# Substitutions in a nanobody against a Gracilibacillus SLAP domain-containing protein

The starting design is a nanobody that sets all three CDR loops against a SLAP domain-containing protein from Gracilibacillus.

Target sequence: MQRLFFEDAWNRTINDEDRLDIEKTFEQTKKDADDGVSFVPIRSAVNHRNDLLVTTLIHNFQSEAADLTNINIQLFQENKQITSQQIEETRLHLPAKTTMPWTFIFPKMGHENNSNVSISLKIGR

Starting nanobody: QLQLVESGGGLVQAGGSMRLSCAASRNIVYFVVGWHRQAPGKQRELVAKIQVLMIYYADSVKGRFTISRDNTKNTVYLQMNSLKVEDTAVYYCAAYDPNKMEYYWGQGTQVTVSS

Predicted complex (target, then binder):
């Protein structure tokens, strides 16, 4: 049974409205099927440093843990890769059948925040 | 494969309202869904789309049109209010699978706004 897990920093800082949005999205996108690791972009934003922030649900649908602590994450607009980022993050270790919200940060890519174009995330390499 | 079937089009008086529906043949929760339109002699244009919580509207329809989805019915809606003659077009439902990078299109439904 797929579970939603909030990392400690998320639990301390998340407001009620955002928590409800994440919970509803989780209920709508969870599966009982084995389908590996998938990424569901929920929203995007730009911070004051002109970084592109993509808030995402990371689904580990596997019956085993997913080690995402050292990955290359690729950002696509439609079918075109617009950037990639090497991620080294010890907190990106997802237990079996576990979903976790995460915000991926793409430095200096704020100009790519374009609401009229669909986005997706994939693991490279 | 994904099949999309639009309904709800027809003739309406200017200032009126109409709701378009797009029924999908399977669960579309992972898809980016939207509405495009093509007026006679014009290029097809994006009207509205929804990707999870990210919603886009073309400037020409902001405040008048609302996109929504009901995942329990595998259906996407376009509520059109304060309709104008320039909204006359064939409206197409589209779904984009961001994982496979594939588009699926409906057959279109005619909306005609009379003065």
């Amino acid at each position: 049974m797929q579970r939603l897990f909030f990392e400690d920093a998320w639990n301390r800082t998340i407001n009620d409205e955002d928590r409800l949005d994440i919970e509803k999205t989780f209920e709508q996108t969870k599966k009982d099927a084995d389908d590996g690791v998938s990424f569901v972009p929920i929203r995007s934003a730009v911070n004051h440093r002109n970084d592109l922030l993509v808030t995402t649900l990371i689904h580990n649908f596997q019956s085993e843990a997913a080690d995402l602590t050292n990955i290359n994450i690729q950002l696509f607009q439609e079918n075109k890769q617009i950037t990639s980022q090497q991620i080294e993050e010890t907190r990106l270790h997802l237990p079996a059948k576990t979903t976790m919200p995460w915000t991926f940060i793409f430095p200096k890519m704020g100009h790519e925040n374009n609401s009229n174009v669909s986005i997706s995330l994939k693991i490279g390499r | 494969q994904l099949q999309l079937v639009e309904s709800g089009g027809g003739l309406v008086q200017a200032g009126g309202s109409m709701r378009l529906s797009c029924a999908a043949s399977r669960n579309i929760v992972y898809f980016v869904v939207g509405w495009h339109r093509q007026a006679p002699g014009k290029q097809r244009e994006l009207v509205a789309k929804i990707q999870v919580l990210m919603i886009y509207y073309a400037d020409s329809v902001k405040g008048r049109f609302t996109i929504s989805r009901d995942n329990t019915k595998n259906t996407v809606y376009l509520q059109m209010n304060s309709l104008k003659v320039e909204d006359t077009a064939v409206y197409y439902c589209a779904a984009y699978d961001p994982n496979k990078m594939e588009y699926y299109w409906g057959q279109g439904t005619q909306v005609t706004v009379s003065s």

Numbering is sequential along each chain, not by an antibody scheme. CDR1 lies against the target helix bearing Gln28 and Thr29. CDR2 spans target Asp21, the strand around Ile42 and the stretch from Ser115 to Ile119, while CDR3 meets target Phe76, Glu78, Asn79 and Lys122. Nothing here has been assayed: every structure and every effect on binding is a model's prediction. Each mutant is made from, and compared with, the best design so far, called the parent.

## K49P and Y56F

In CDR2, Lys49 hydrogen-bonds to target Ser118 and the backbone of Asn116, and Tyr56 rests on target Ser115 and Asn116. The double mutant underperforms in silico. Pro49 makes no lasting contact, and Phe56 keeps only Ser115. The lost hydrogen bonds are a plausible cause, though the substitutions cannot be judged separately.

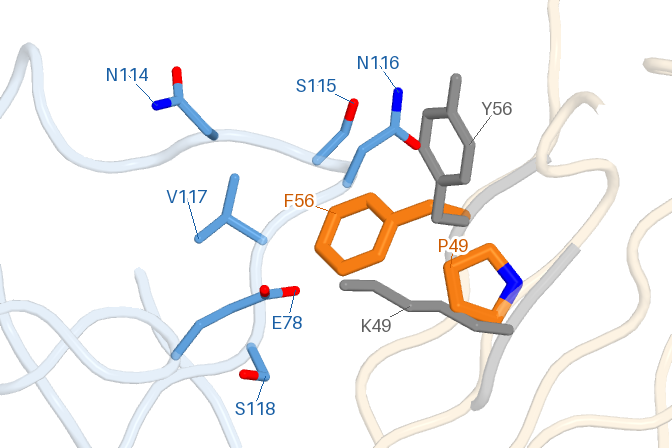
K49P and Y56F, with old side chains gray, new ones orange and target residues, including Ser115, Asn116 and Ser118, blue. In every panel, a dashed line is a polar contact in that particular model; some don't hold up in repeat predictions, and the text doesn't count them.

## Y30N

Tyr30 in CDR1 lies against target Thr29 and Val40 and hydrogen-bonds to the Thr29 backbone. Predicted binding is essentially unchanged, and the parent stays. Asn30 touches target Asp32 instead, and binder Gln51 gains contact with target Ile119. The aromatic ring appears dispensable.

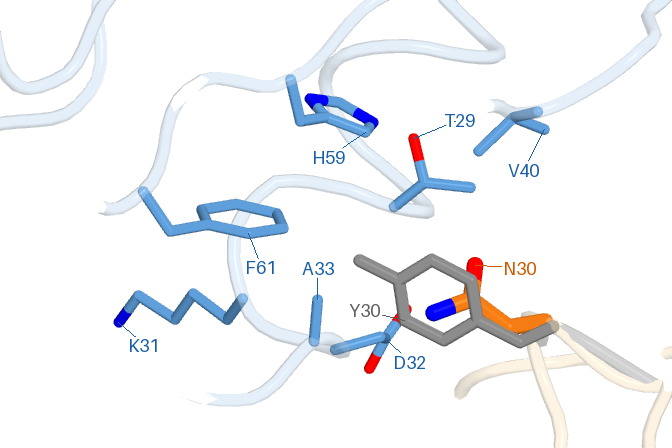
Y30N beside target Thr29, Asp32 and Val40.

## L53G

Leu53 in CDR2 sits against target Asp21 and Ile42, between helix and strand. The glycine mutant is a far poorer predicted binder. The model cannot place it reliably, so its contacts are unknown. Removing the side chain probably costs hydrophobic packing and loosens the loop.

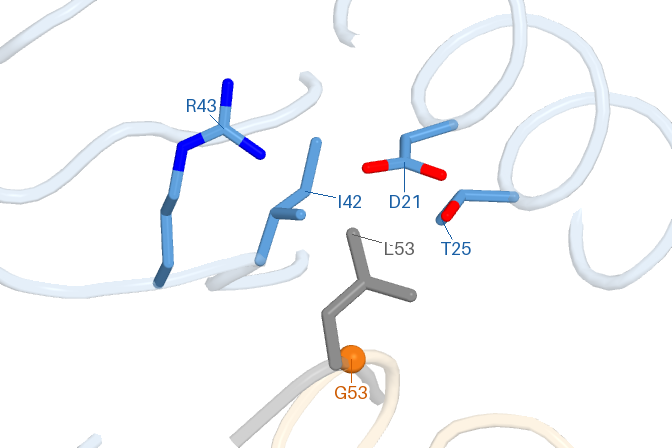
L53G with target Asp21, Thr25, Ile42 and Arg43.

## Y56P

Binder Tyr56 covers Ser115 and Asn116 in a target loop. With proline there, predicted binding is reduced. Pro56 reaches only Ser115. Elsewhere, binder Val29 loses target Gln28, although binder Gln51 gains target Ile119. Less coverage of the loop, or proline's constraint on the backbone, may be responsible.

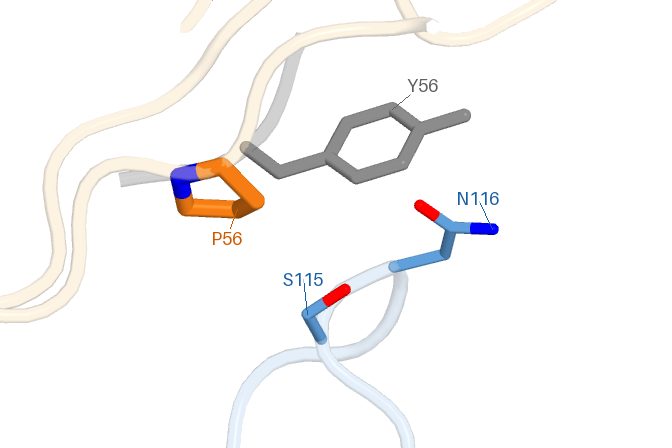
Y56P next to target Ser115 and Asn116.

## L53M and Y96N

Binder Leu53 touches target Asp21 and Ile42, while Tyr96 in CDR3 meets target Glu78 and Ser118 and hydrogen-bonds to the Glu78 backbone. This mutant is expected to be a much weaker binder. Met53 keeps leucine's partners, but Asn96 has no stable contact. Binder Lys49 also loses its bond to Ser118, and binder Val52 leaves target Thr25 and Ile42. The contacts point toward the shortened side chain at 96, without clearing methionine.

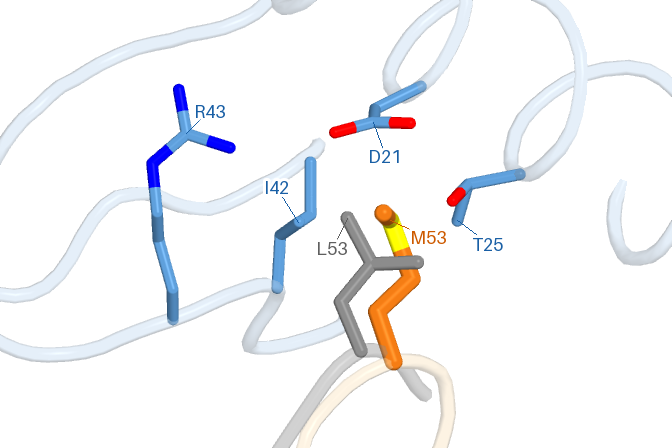
L53M among target Asp21, Thr25, Ile42 and Arg43.

## N99R

Asn99 in CDR3 hydrogen-bonds through its backbone to target Lys122. The arginine mutant outperforms in silico and becomes the parent. Arg99 keeps that bond, and binder Val52 loses target Thr25, so the contacts do not explain the gain. A positive charge may suit the nearby acidic target loop.

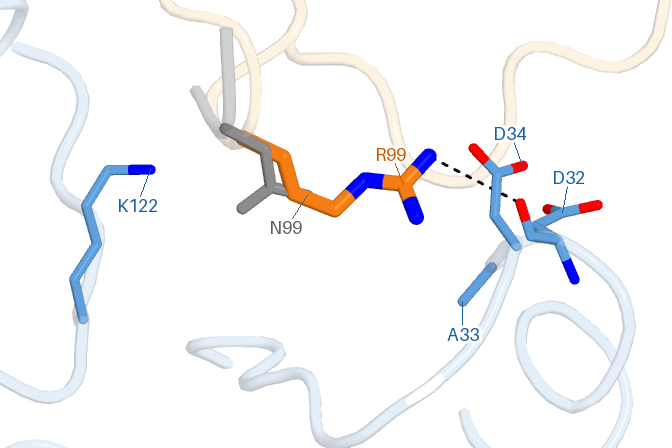
N99R near target Asp32, Asp34 and Lys122.

## Y30L and V32A

In this parent's CDR1, Tyr30 contacts target Thr29, Asp32 and Val40, and Val32 contacts target Ser118. Predicted binding is improved, and both substitutions are carried forward. Leu30 keeps the same partners, while Ala32 only grazes Ser118. Smaller nonpolar side chains may fit more easily, but neither can be credited alone.

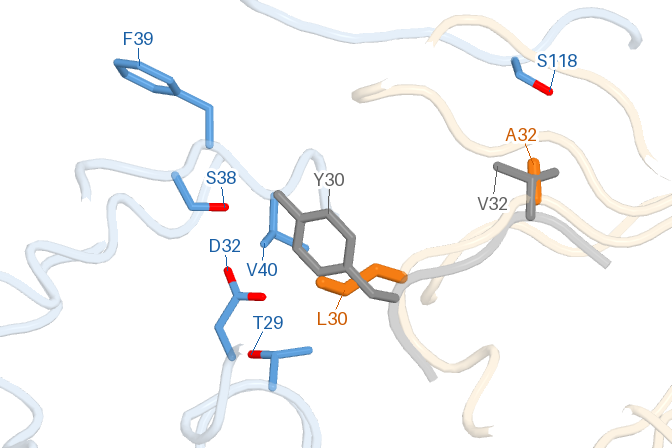
Y30L and V32A with target Thr29, Asp32, Val40 and Ser118.

## V52S and L53R

Binder Val52 and Leu53 both lean on target Ile42, and Leu53 also meets target Asp21. The mutant underperforms by a wide margin in silico. Yet Ser52 still touches Ile42, and Arg53 forms a salt bridge with Asp21 and a backbone hydrogen bond with Ile42. These polar gains probably fail to repay the loss of hydrophobic cover over the isoleucine.

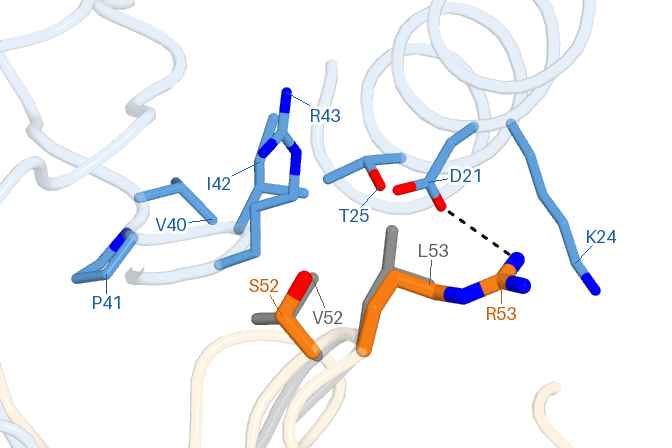
V52S and L53R facing target Asp21, Thr25 and Ile42.

## L53Q

Glutamine replaces binder Leu53, the neighbour of target Asp21 and Ile42. The result is a poorer predicted binder. Gln53 merely brushes those residues and target Thr25. Being similar in size but polar, it suggests that the site prefers leucine's branched, nonpolar shape.

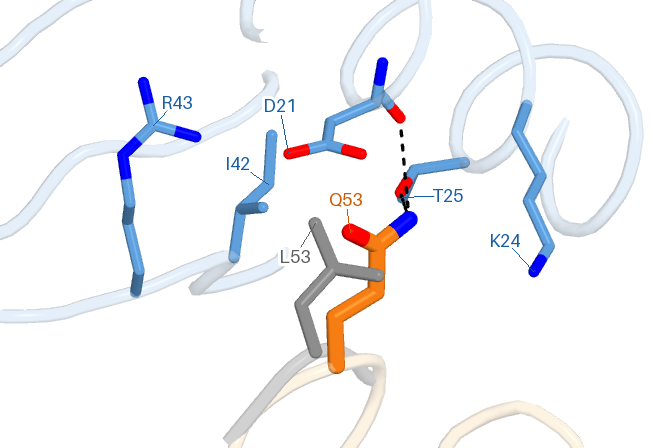
L53Q beside target Asp21, Thr25 and Ile42.

## V29W

Val29 in CDR1 rests on Gln28 and Thr29 of the target helix. With tryptophan, the nanobody is expected to be a weaker binder. Trp29 keeps both contacts and adds target Thr25, so lost contact is not the explanation. The bulky ring may be awkward to accommodate against the helix.

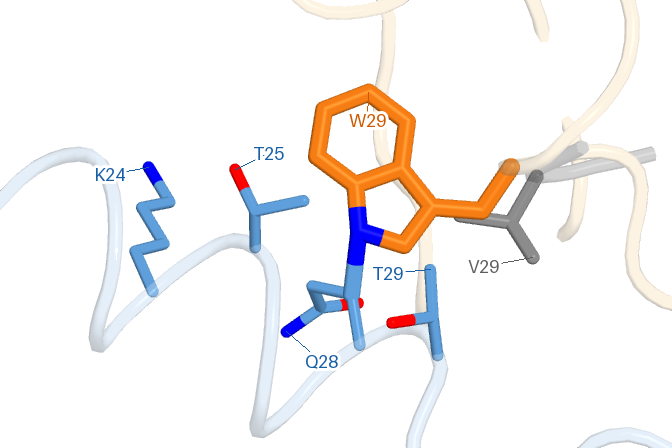
V29W along target Lys24, Thr25, Gln28 and Thr29.

## V52F

Binder Val52 touches only target Ile42. Phenylalanine leaves predicted binding about the same and is not kept. Phe52 extends to target Thr25, Thr29 and Val40, while binder Leu30 loses Val40. The ring may partly be taking over surface that was already covered.

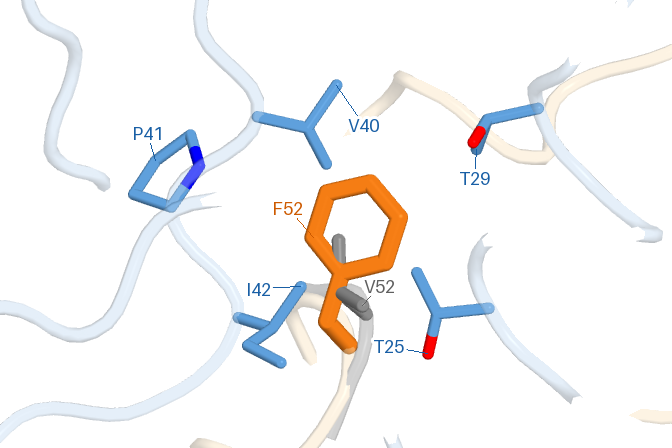
V52F with target Thr25, Thr29, Val40 and Ile42.

## Y96H

Binder Tyr96 lies against target Glu78 and Ser118 and hydrogen-bonds to the Glu78 backbone. The histidine mutant is a better predicted binder and becomes the parent. His96 still touches both residues, but trades the backbone bond for hydrogen bonds to target Asn79 and Ser118. Binder Ala32 and Pro98 settle onto target Ser118 and Ser120 respectively, and the backbone of binder Met101 bonds to Asn79. A compact ring that can donate and accept hydrogen bonds seems to suit this polar patch and let its neighbours approach.

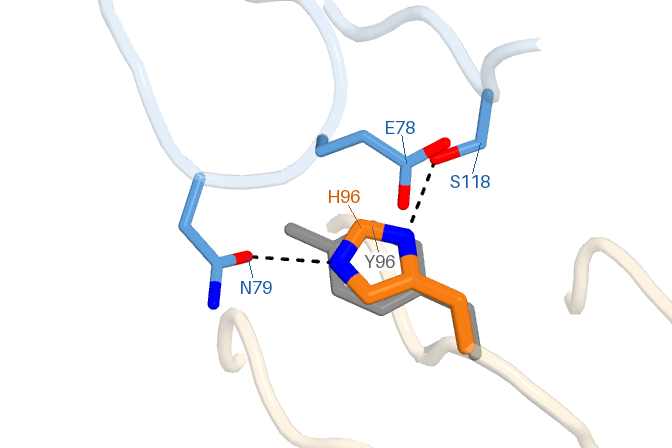
Y96H among target Glu78, Asn79 and Ser118.

## P98D

Pro98 in CDR3 sits on target Ser120. Predicted binding is sharply reduced with aspartate. Asp98 keeps that contact and adds a backbone hydrogen bond to target Lys122, but binder His96 loses its packing against target Ser118. Proline may hold the loop in shape, and a negative charge may be unwelcome near the target's acidic residues.

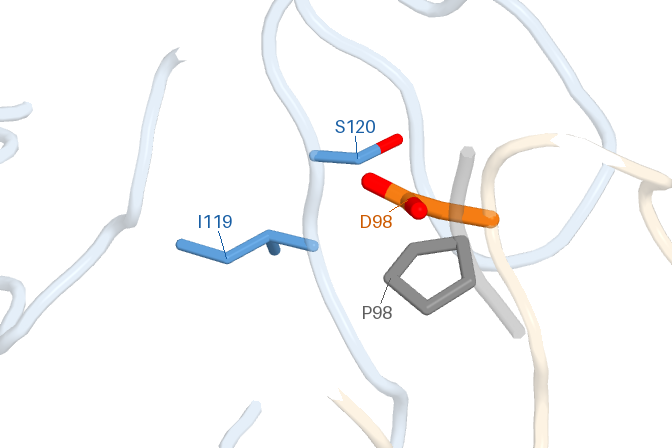
P98D next to target Ile119 and Ser120.

## R99K

In the current parent, binder Arg99 forms a salt bridge with target Asp35 alongside its backbone bond to target Lys122. The lysine mutant performs comparably in silico, so arginine stays. Lys99 keeps the backbone bond and pairs with target Asp34 instead, while binder Pro98 loses target Ser120. Charge seems to matter more than which side chain supplies it.

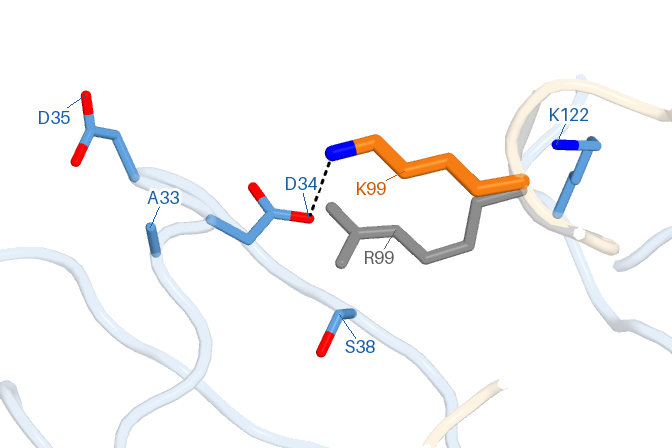
R99K near target Asp34, Asp35 and Lys122.

## Q51F

Gln51 in CDR2 touches target Ser118 and hydrogen-bonds to the backbone of target Ile119. This mutant underperforms in silico. Phe51 meets target Pro41 and Ser118 but cannot make that bond. Binder Ala32, Lys49 and Val52 also lose packing against target Ser118, Asn116 and Ile42 respectively, suggesting that the ring both removes a polar anchor and disturbs its surroundings.

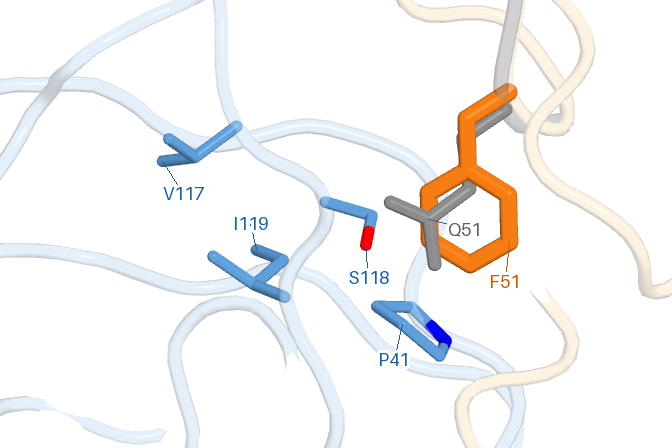
Q51F with target Pro41, Val117, Ser118 and Ile119.

## V52L and M101F

Binder Val52 contacts target Ile42, and Met101 in CDR3 lies across target Phe76, Asn79 and Lys122. Predicted binding is effectively unchanged, and the parent is retained. Both new residues keep the old contacts, including the backbone bond to Asn79, and binder Leu53 gains a backbone hydrogen bond with Ile42. Larger hydrophobic side chains appear tolerated, at least as a pair.

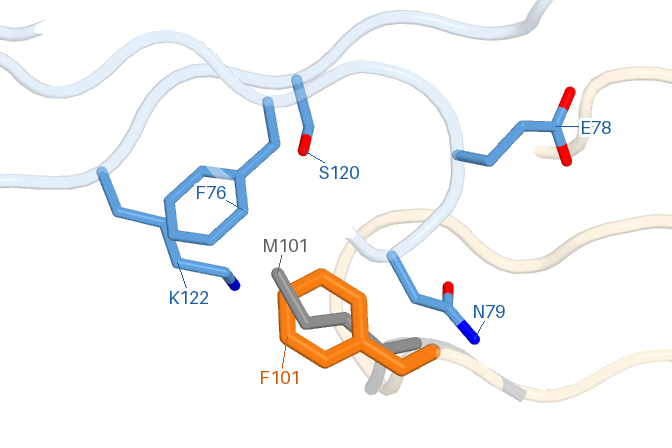
M101F beside target Phe76, Asn79 and Lys122.

## The resulting design

The best design carries Y30L, V32A, Y96H and N99R. It is a far better predicted binder than the starting nanobody, and its interface is modelled with confidence.

Final sequence: QLQLVESGGGLVQAGGSMRLSCAASRNIVLFAVGWHRQAPGKQRELVAKIQVLMIYYADSVKGRFTISRDNTKNTVYLQMNSLKVEDTAVYYCAAHDPRKMEYYWGQGTQVTVSS

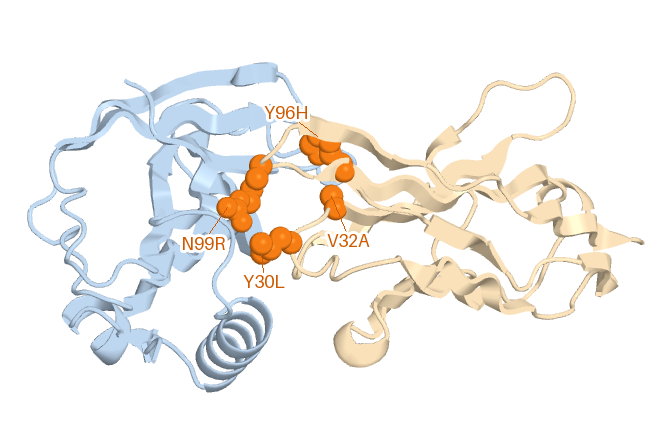
The whole final complex, with the target pale blue, the binder pale orange and side chains that differ from the start as orange spheres.

## What this target wants

The predictions favor nonpolar cover around target Ile42, supplied by binder positions 52 to 54. Leucine is preferred at 53, position 52 accepts larger hydrophobic residues, and Met54 is untested. Along target Ser115 to Ile119, they favor keeping the hydrogen bonds of binder Lys49 and Gln51 and the ring of Tyr56.

In CDR3, the preferred arrangement is histidine at 96, proline at 98, a positive charge at 99 facing target Asp34 and Asp35, and a hydrophobic side chain at 101. Binder Tyr103, also untested, hydrogen-bonds to target Glu78. In CDR1, the compact set of Val29, Leu30 and Ala32 fares best.

The predictions argue against glycine or polar residues at binder position 53, bulky aromatics at 29 and 51, aspartate at 98, and proline at 56 and possibly 49. Added contacts alone are a poor guide, since several mutants gain them without any improvement in predicted binding.